The surface this nanobody covers is a patchwork of loops, helices and strands on a GIY-YIG nuclease family protein from Actinomycetes. It mixes exposed backbone and nonpolar side chains with several arginines. Every structure and binding outcome here is a prediction, with no laboratory measurement behind it.

The target sequence: MRVKVLQEGPLFKFSDWPNDLVPDIAIGVYTVWHGDMLLYAGMSGRELRPEQLEIQPGQPRKPQGLWTRLRAHASGRRSGDQFNVYICDRLVIPTLTPEQQADLGRGHLSLDQLTRDYIRKHLGYRFLTCTSASKAREIESVVRAGGLRAGPPYLNPLRGPVLGLAVGLESDVVDVESPVMKPG

The starting nanobody: QVQLVESGGGLVQAGGSLRLSCAASGFTGSDEQLRWYRQAPGKEREWVAAIFDDGYQTYYADSVKGRFTISRDNAKNTVYLQMNSLKPEDTAVYYCNVRPIDSGGSHSKYWGQGTQVTVSA

Modelled complex:
Amino acid sequence: MRVKVLQEGPLFKFSDWPNDLVPDIAIGVYTVWHGDMLLYAGMSGRELRPEQLEIQPGQPRKPQGLWTRLRAHASGRRSGDQFNVYICDRLVIPTLTPEQQADLGRGHLSLDQLTRDYIRKHLGYRFLTCTSASKAREIESVVRAGGLRAGPPYLNPLRGPVLGLAVGLESDVVDVESPVMKPG
Amino acid sequence: QVQLVESGGGLVQAGGSLRLSCAASGFTGSDEQLRWYRQAPGKEREWVAAIFDDGYQTYYADSVKGRFTISRDNAKNTVYLQMNSLKPEDTAVYYCNVRPIDSGGSHSKYWGQGTQVTVSA
Repeated sequence: MRVKVLQEGPLFKFSDWPNDLVPDIAIGVYTVWHGDMLLYAGMSGRELRPEQLEIQPGQPRKPQGLWTRLRAHASGRRSGDQFNVYICDRLVIPTLTPEQQADLGRGHLSLDQLTRDYIRKHLGYRFLTCTSASKAREIESVVRAGGLRAGPPYLNPLRGPVLGLAVGLESDVVDVESPVMKPG
Repeated sequence: QVQLVESGGGLVQAGGSLRLSCAASGFTGSDEQLRWYRQAPGKEREWVAAIFDDGYQTYYADSVKGRFTISRDNAKNTVYLQMNSLKPEDTAVYYCNVRPIDSGGSHSKYWGQGTQVTVSA
């Protein structure tokens, strides 16, 4: 699957969620956009086994992977969803009025609802499906390192978990150093 | 509101150097990254380099690694792009960019006018 689909493919609005084109059970990678600005990239479905990707006629199928990840993002719920935390912290909180801050303190306003409203009003996404978690991780790493014309995502940490591949061993791209003995 | 003004472009022979500047104003301090992009005639705009607010974490597109250096001076609220070993394929309009706050804030544009860099063979 070409990585460029994550910038040049169909852009779906979170305001239109749910989206029947997103498979209920899928491993994949997605990108989140404000206009032409790439905000976030992620992957989902790491726990899915190959047999779970096969269609089982007549069997009920609980959504897993891309679908559940994108549903979580669309909800604005910050608990358990780092994307929603970033949207809230970077894009919602800086614009709060003193009245809104007071209403939050009184329990009359919810940051999760404000985050949901922001996402649905302004953001869209693109996605692709993968046949394996290892391929999805590879694609996600390319995107997070600036592999798309839009550059690296603005919200994903560039110094943290994305670059964590360098943390355990000497890295040729980062200043972080940690000698690690390879297990047998 | 954020305003971005690029300068320092010009005509240079292949192998030469230029230093671009981007003066930023209206910066709220909530944005962590300043970036350079470029757009050649008939092509899509593409990312070139990024620098974080700490002034040390820098990232580059593969096509410019080892030749271009991004830096910033927070006291002057200015980002720079030092371009060495220039090639004709570096010819483009260069734009700086900061991630604007977009939840009803006063950001009017993501891009400035740009500065033209022309590299002759």

Numbering runs sequentially along each chain, without an antibody scheme, and residues are the nanobody's unless marked as the target's. Each mutant is built on and compared with the best design so far, the incumbent.

## Mutant 1: K109S

K109, in the CDR3 loop, has no stable contact with the target, so what does serine do there? Predicted affinity falls sharply, and the starting design stays. No reliable binding pose emerges, and the contacts leave the loss unexplained.

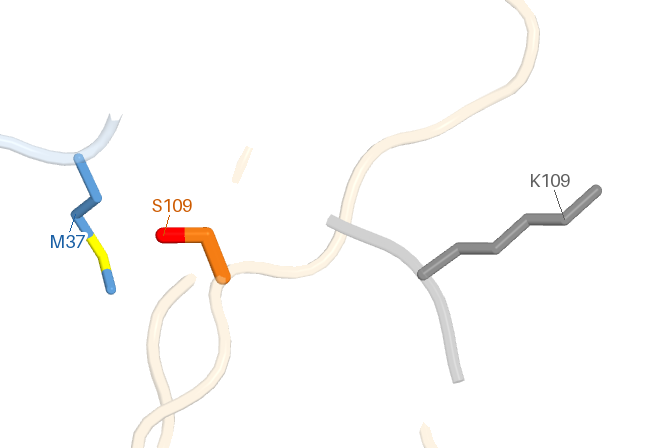
K109S overlaid on the incumbent's pose near target M37, with the old side chain gray, the new one orange and target residues blue. Throughout, dashed lines are the polar contacts of just the one model drawn; the text goes by what most predictions agree on, which may be fewer bonds.

## Mutant 2: D53K/D102E

D53 in CDR2 grazes target R159, and D102 in CDR3 brushes target H34 and Y118. How does D53K/D102E fare? It is expected to be a weaker binder. K53 finds no partner, E102 only skims target L91, and F52 leaves target R159. Repulsion between the lysine and that arginine may contribute, though neither substitution is tested alone.

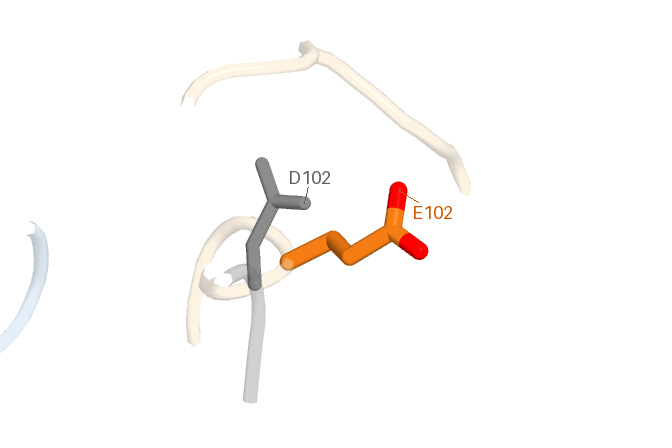
D102E, with the incumbent overlaid on the mutant's pose.

## Mutant 3: Q57D/K109S

What if Q57, which lies against target R159 from CDR2, becomes aspartate while the unengaged K109 becomes serine? The predicted loss is large, with no trustworthy pose. An acid might seem to suit arginine, but K109S alone already does poorly, obscuring the aspartate's effect.

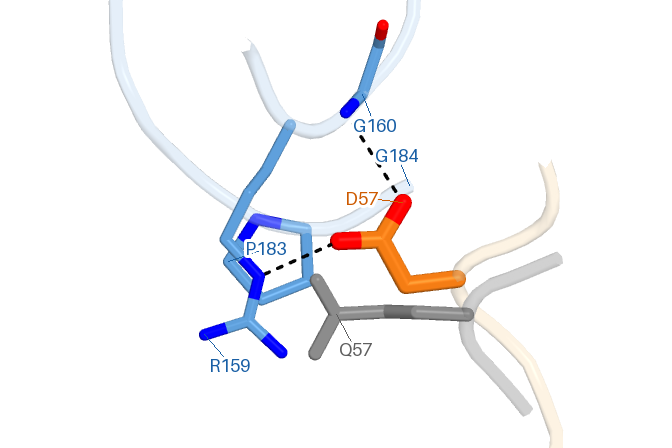
Q57D with target R159, G160, P183 and G184.

## Mutant 4: Q57R/S103P

Q57 rests on target R159, while S103 in CDR3 hydrogen-bonds to target T95 and touches target Y118. What comes of Q57R/S103P? Predicted affinity is about level, so the incumbent stays.

In a shifted pose, P103 nestles against target L91, P94 and T95, with a backbone hydrogen bond to target Y118. R57 brings positive charge near target R159, and E32 loses its salt bridge to target R90. These effects may cancel.

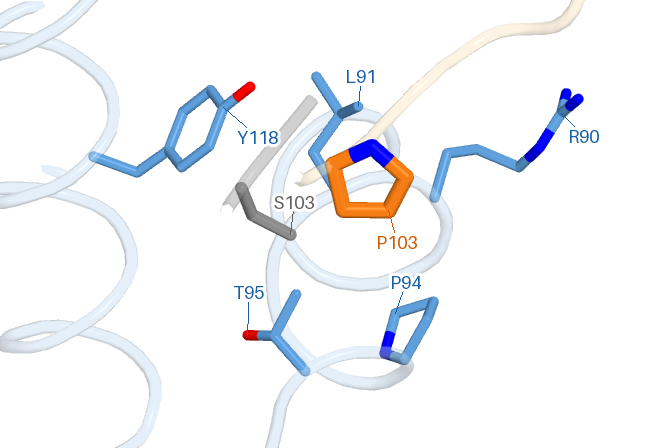
S103P with target R90, L91, P94, T95 and Y118.

## Mutant 5: S103P/K109S

What about replacing S103, beside target T95 and Y118, with proline and the contact-free K109 with serine? Predicted affinity rises, and S103P/K109S becomes the incumbent.

P103 meets target L91 and T95, and its backbone hydrogen-bonds to target Y118. S109 has no lasting contact. The pose moves, bringing Q33's side chain against target Y154, and F52 and Y59 against target P152. Since K109S alone is predicted to be harmful, proline appears to make the difference, perhaps by stiffening CDR3 against a nonpolar patch.

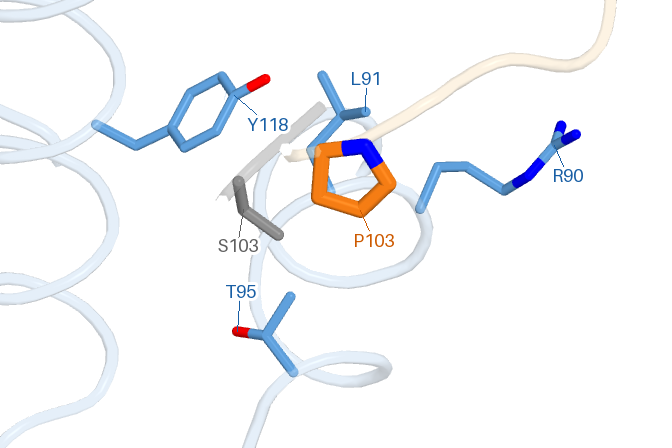
S103P with target R90, L91, T95 and Y118.

## Mutant 6: G104P/G105L

In CDR3, G104 lightly touches target H122, and G105 target H34. How does the loop take G104P/G105L? The pair is predicted to be very harmful, leaving no dependable pose. The loop may need backbone angles that glycine reaches most easily.

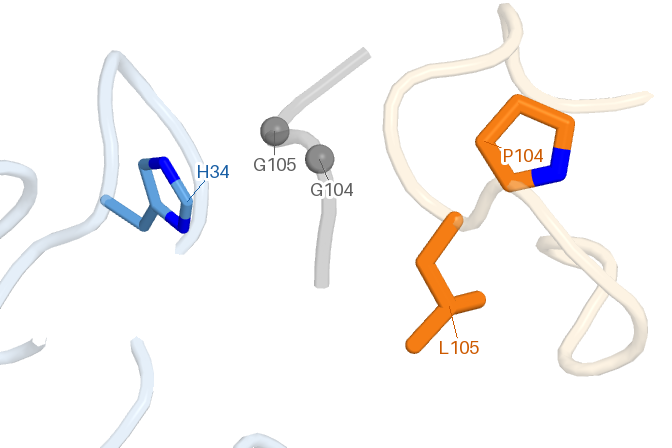
G104P/G105L overlaid on the incumbent's pose near target H34.

## Mutant 7: Q33E/G104P

Q33 in CDR1 lies against target Y154 and hydrogen-bonds to its backbone, while G104 skims target H122. What does Q33E/G104P do? Predicted affinity decreases steeply, and the nanobody cannot be placed with confidence. Glutamate lacks glutamine's hydrogen-bond donor and proline restricts the loop, so either could be responsible.

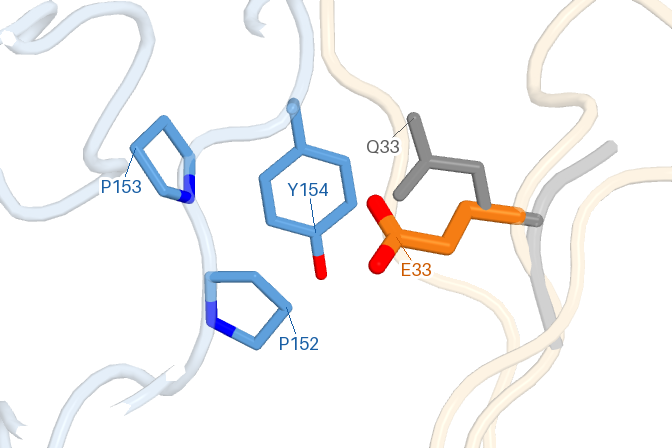
Q33E overlaid on the incumbent's pose with target P152, P153 and Y154.

## Mutant 8: Q33W/H107S

H107 in CDR3 hydrogen-bonds to target H34 and touches both it and target M37. What if it shrinks to serine while Q33, on target Y154, grows to tryptophan? This is expected to be a much weaker binder, with no convincing pose. Tryptophan may crowd the interface, or serine may leave a gap.

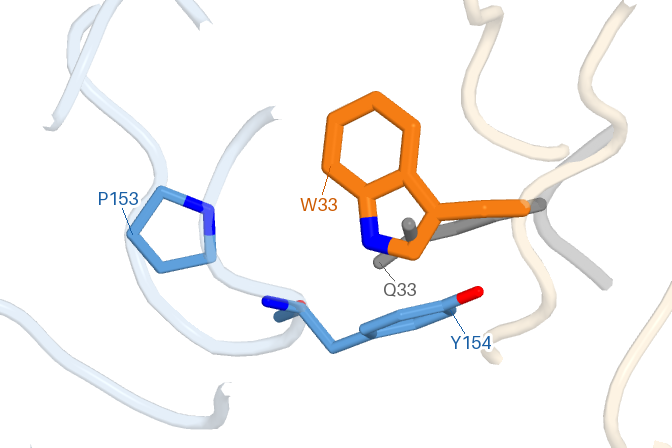
Q33W overlaid on the incumbent's pose with target P153 and Y154.

## Mutant 9: R99V/H107L

R99 in CDR3 forms a salt bridge with target D36 and leans on target M37 and Y154, while H107 engages target H34 and M37. What happens with valine and leucine instead? The result is a predicted gain, and R99V/H107L is carried forward.

V99 keeps the contacts with target M37 and Y154, and L107 reaches target H34, M37, L39 and L91. As the pose shifts, framework Y37 hydrogen-bonds to the backbone of target A150. This largely greasy patch seems to reward nonpolar packing over the lost polar bonds, though the credit belongs to the pair.

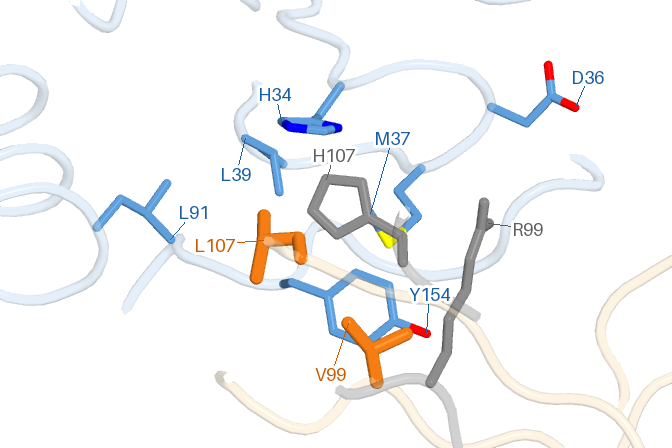
R99V/H107L with target H34, D36, M37, L39, L91 and Y154.

## Mutant 10: S106K

Does lysine matter in place of S106, a CDR3 residue with no regular partner? It is predicted to be harmless but no improvement, and is not kept. K106 also stays clear of the target, probably facing solvent.

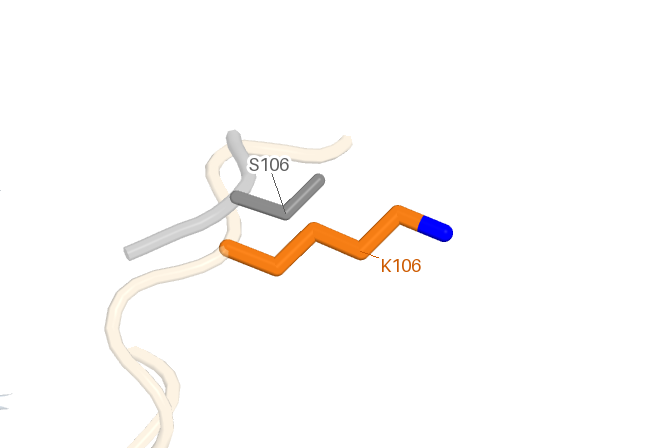
S106K in close-up.

## Mutant 11: E32G

In this incumbent, E32 in CDR1 again forms a salt bridge with target R90. What does glycine change? Predicted affinity hardly moves, and E32 stays. The bridge disappears, but Q33 hydrogen-bonds to the backbone of target Y154, and F52 and Y59 meet target P157, possibly compensating.

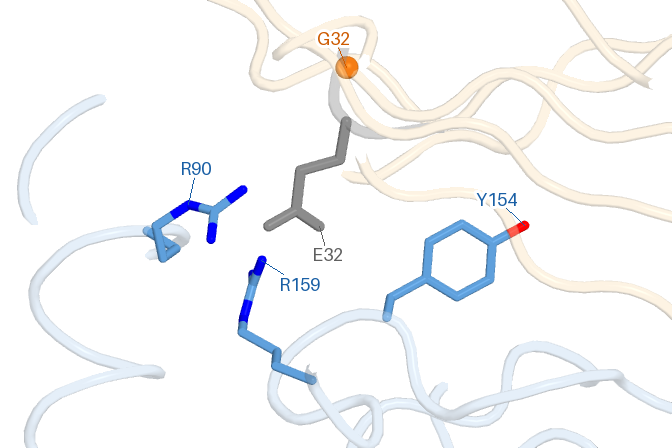
E32G with target R90, Y154 and R159.

## Mutant 12: P100I

P100 in CDR3 now has no persistent target contact. What follows from isoleucine? Predicted affinity increases, and P100I joins the incumbent.

I100 has no steady partner either, but the pose adjusts: I101 settles on target L91, and the L107 backbone hydrogen-bonds to target H34. Removing proline's constraint probably lets its neighbors fit better.

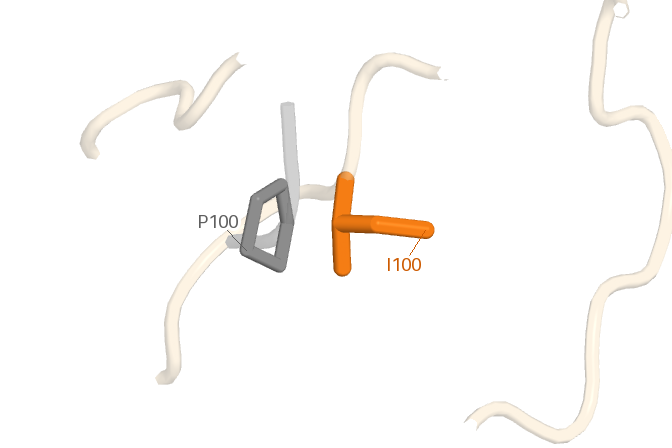
P100I in close-up.

## Mutant 13: R35L

R35 in CDR1 hydrogen-bonds to target Y154 and the backbone of target A150 and P152, while lying against target P152 and Y154. How does leucine compare? It brings a large predicted loss. L35 loses touch with the target, the pose shifts, and N97's hydrogen bond to target Y154 goes too. Leucine presumably lacks the necessary reach and donors.

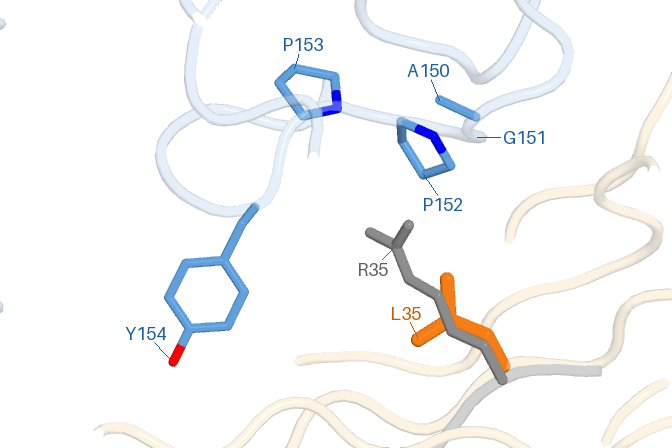
R35L with target A150, G151, P152, P153 and Y154.

## Mutant 14: R35M/D54E

What if R35, bonded to that target loop, becomes methionine, and the unengaged D54 in CDR2 becomes glutamate? Predicted affinity falls a long way. M35 merely grazes target P152, and E54 finds no partner. The likely cause is that methionine, though long, cannot supply arginine's hydrogen bonds.

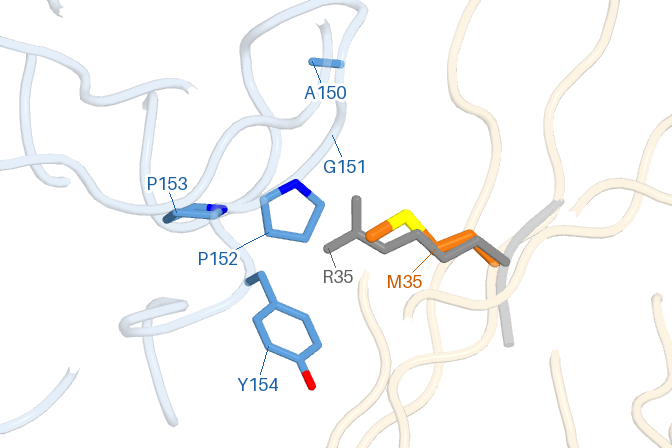
R35M with target A150, G151, P152, P153 and Y154.

## Mutant 15: Q33D/D54I

Q33 rests on target Y154, and D54 has no stable contact. Where does Q33D/D54I lead? It is predicted to be harmful. I54 remains unengaged, D33 scarcely reaches target Y154, and R35 loses its hydrogen bond to that tyrosine. A short acid may disturb this junction, although its effect is not isolated.

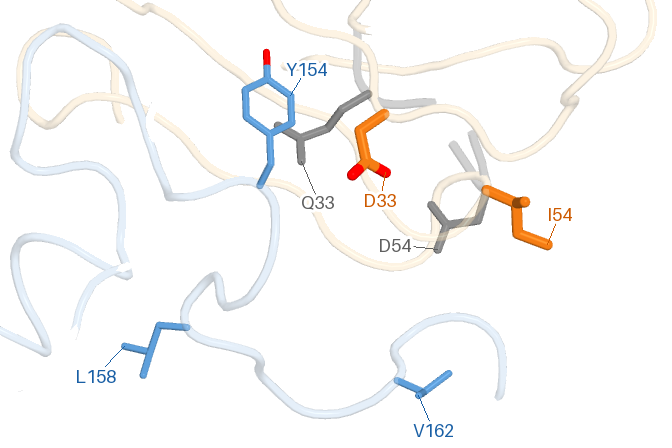
Q33D/D54I with target Y154, L158 and V162.

## Mutant 16: S30D/S109T

S30 in CDR1 has no steady partner, whereas S109 now touches target M37. What is the effect of S30D/S109T? Predicted affinity decreases. The pose shifts, and neither new residue holds a contact. Branched threonine may fit poorly beside target M37, but the added charge could also matter.

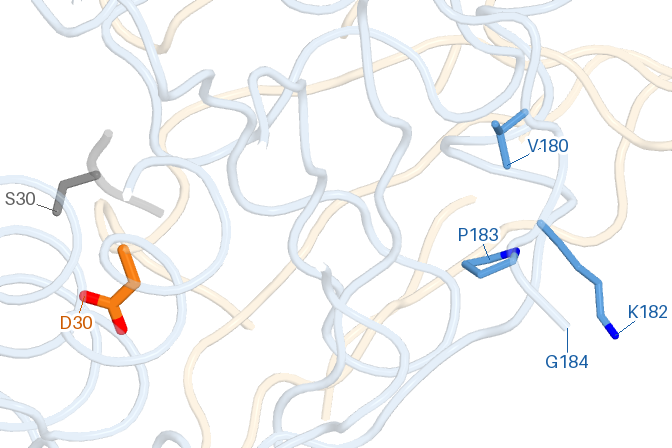
S30D with target V180, K182, P183 and G184.

## Mutant 17: S30M/Q57M

What about methionines for both the free S30 and Q57, which now only brushes target R159, G160 and V162? Predicted affinity is essentially unchanged, and the incumbent holds. M30 stays free, while M57 lies against target L158 and R159, packing that apparently adds little.

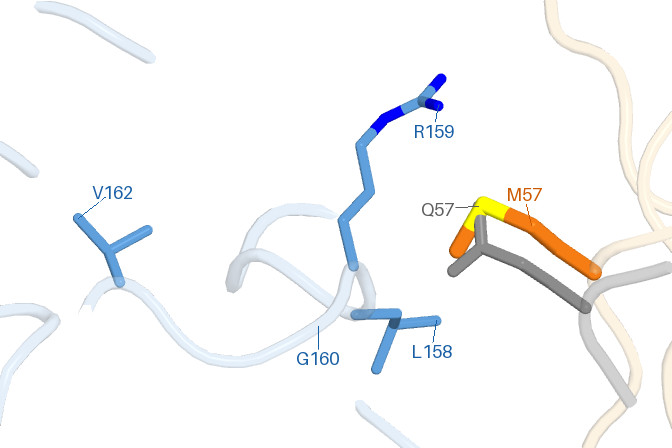
Q57M with target L158, R159, G160 and V162.

## Mutant 18: S30W/R35Y

How do aromatics fare when tryptophan replaces the unengaged S30 and tyrosine replaces R35, the partner of target A150, P152 and Y154? The mutant is expected to be a far weaker binder.

In a shifted pose, W30 contacts target R90, L91, Y154 and L155 and hydrogen-bonds to the backbone of target R90. Y35 keeps only packing against target Y154, and N97 loses its bond there. The new contacts seemingly cannot replace arginine's network.

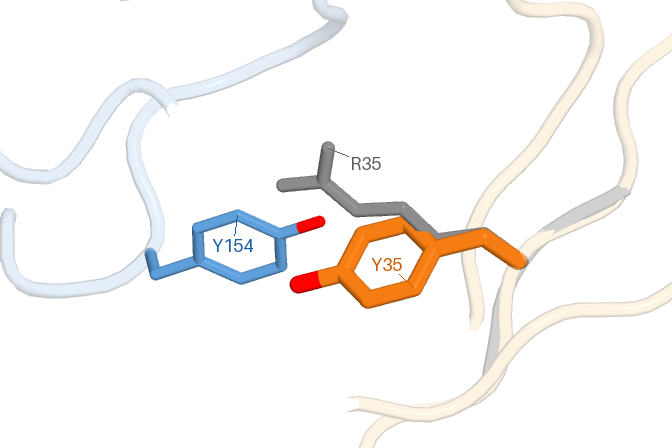
R35Y with target Y154, the incumbent overlaid on the mutant's pose.

## What the predictions favor

The best design carries R99V/P100I/S103P/H107L/K109S, all in CDR3. Its interface is confidently modelled, and it is expected to be a much stronger binder than the start.

Its sequence: QVQLVESGGGLVQAGGSLRLSCAASGFTGSDEQLRWYRQAPGKEREWVAAIFDDGYQTYYADSVKGRFTISRDNAKNTVYLQMNSLKPEDTAVYYCNVVIIDPGGSLSSYWGQGTQVTVSA

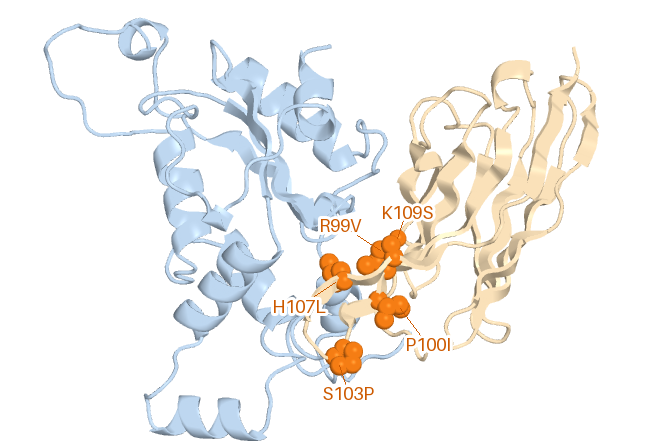
The final complex, with the target pale blue, the nanobody pale orange and side chains that differ from the start as orange spheres.

The predictions favor arginine at nanobody position 35, hydrogen-bonding to target Y154 and the backbone of target A150 and P152. Every mutant replacing it suffers a large predicted loss. Q33 and N97 flank the same tyrosine, while framework Y37, E44, E46 and W47, never varied here, cover the target loop around R149. F52 and Y59 rest on target L158.

In CDR3, they favor nonpolar V99 and L107 together against the target patch around M37, L39 and L91. Proline at 103 and isoleucine at 100 probably help by shaping the loop, and serine at 109 is favored only alongside P103.

The changes to avoid are removing R35 and, on the less certain evidence of paired substitutions, putting an acid or tryptophan at 33 or proline at 104. Extra contacts from positions 30 and 57 bring no predicted gain in the combinations tried.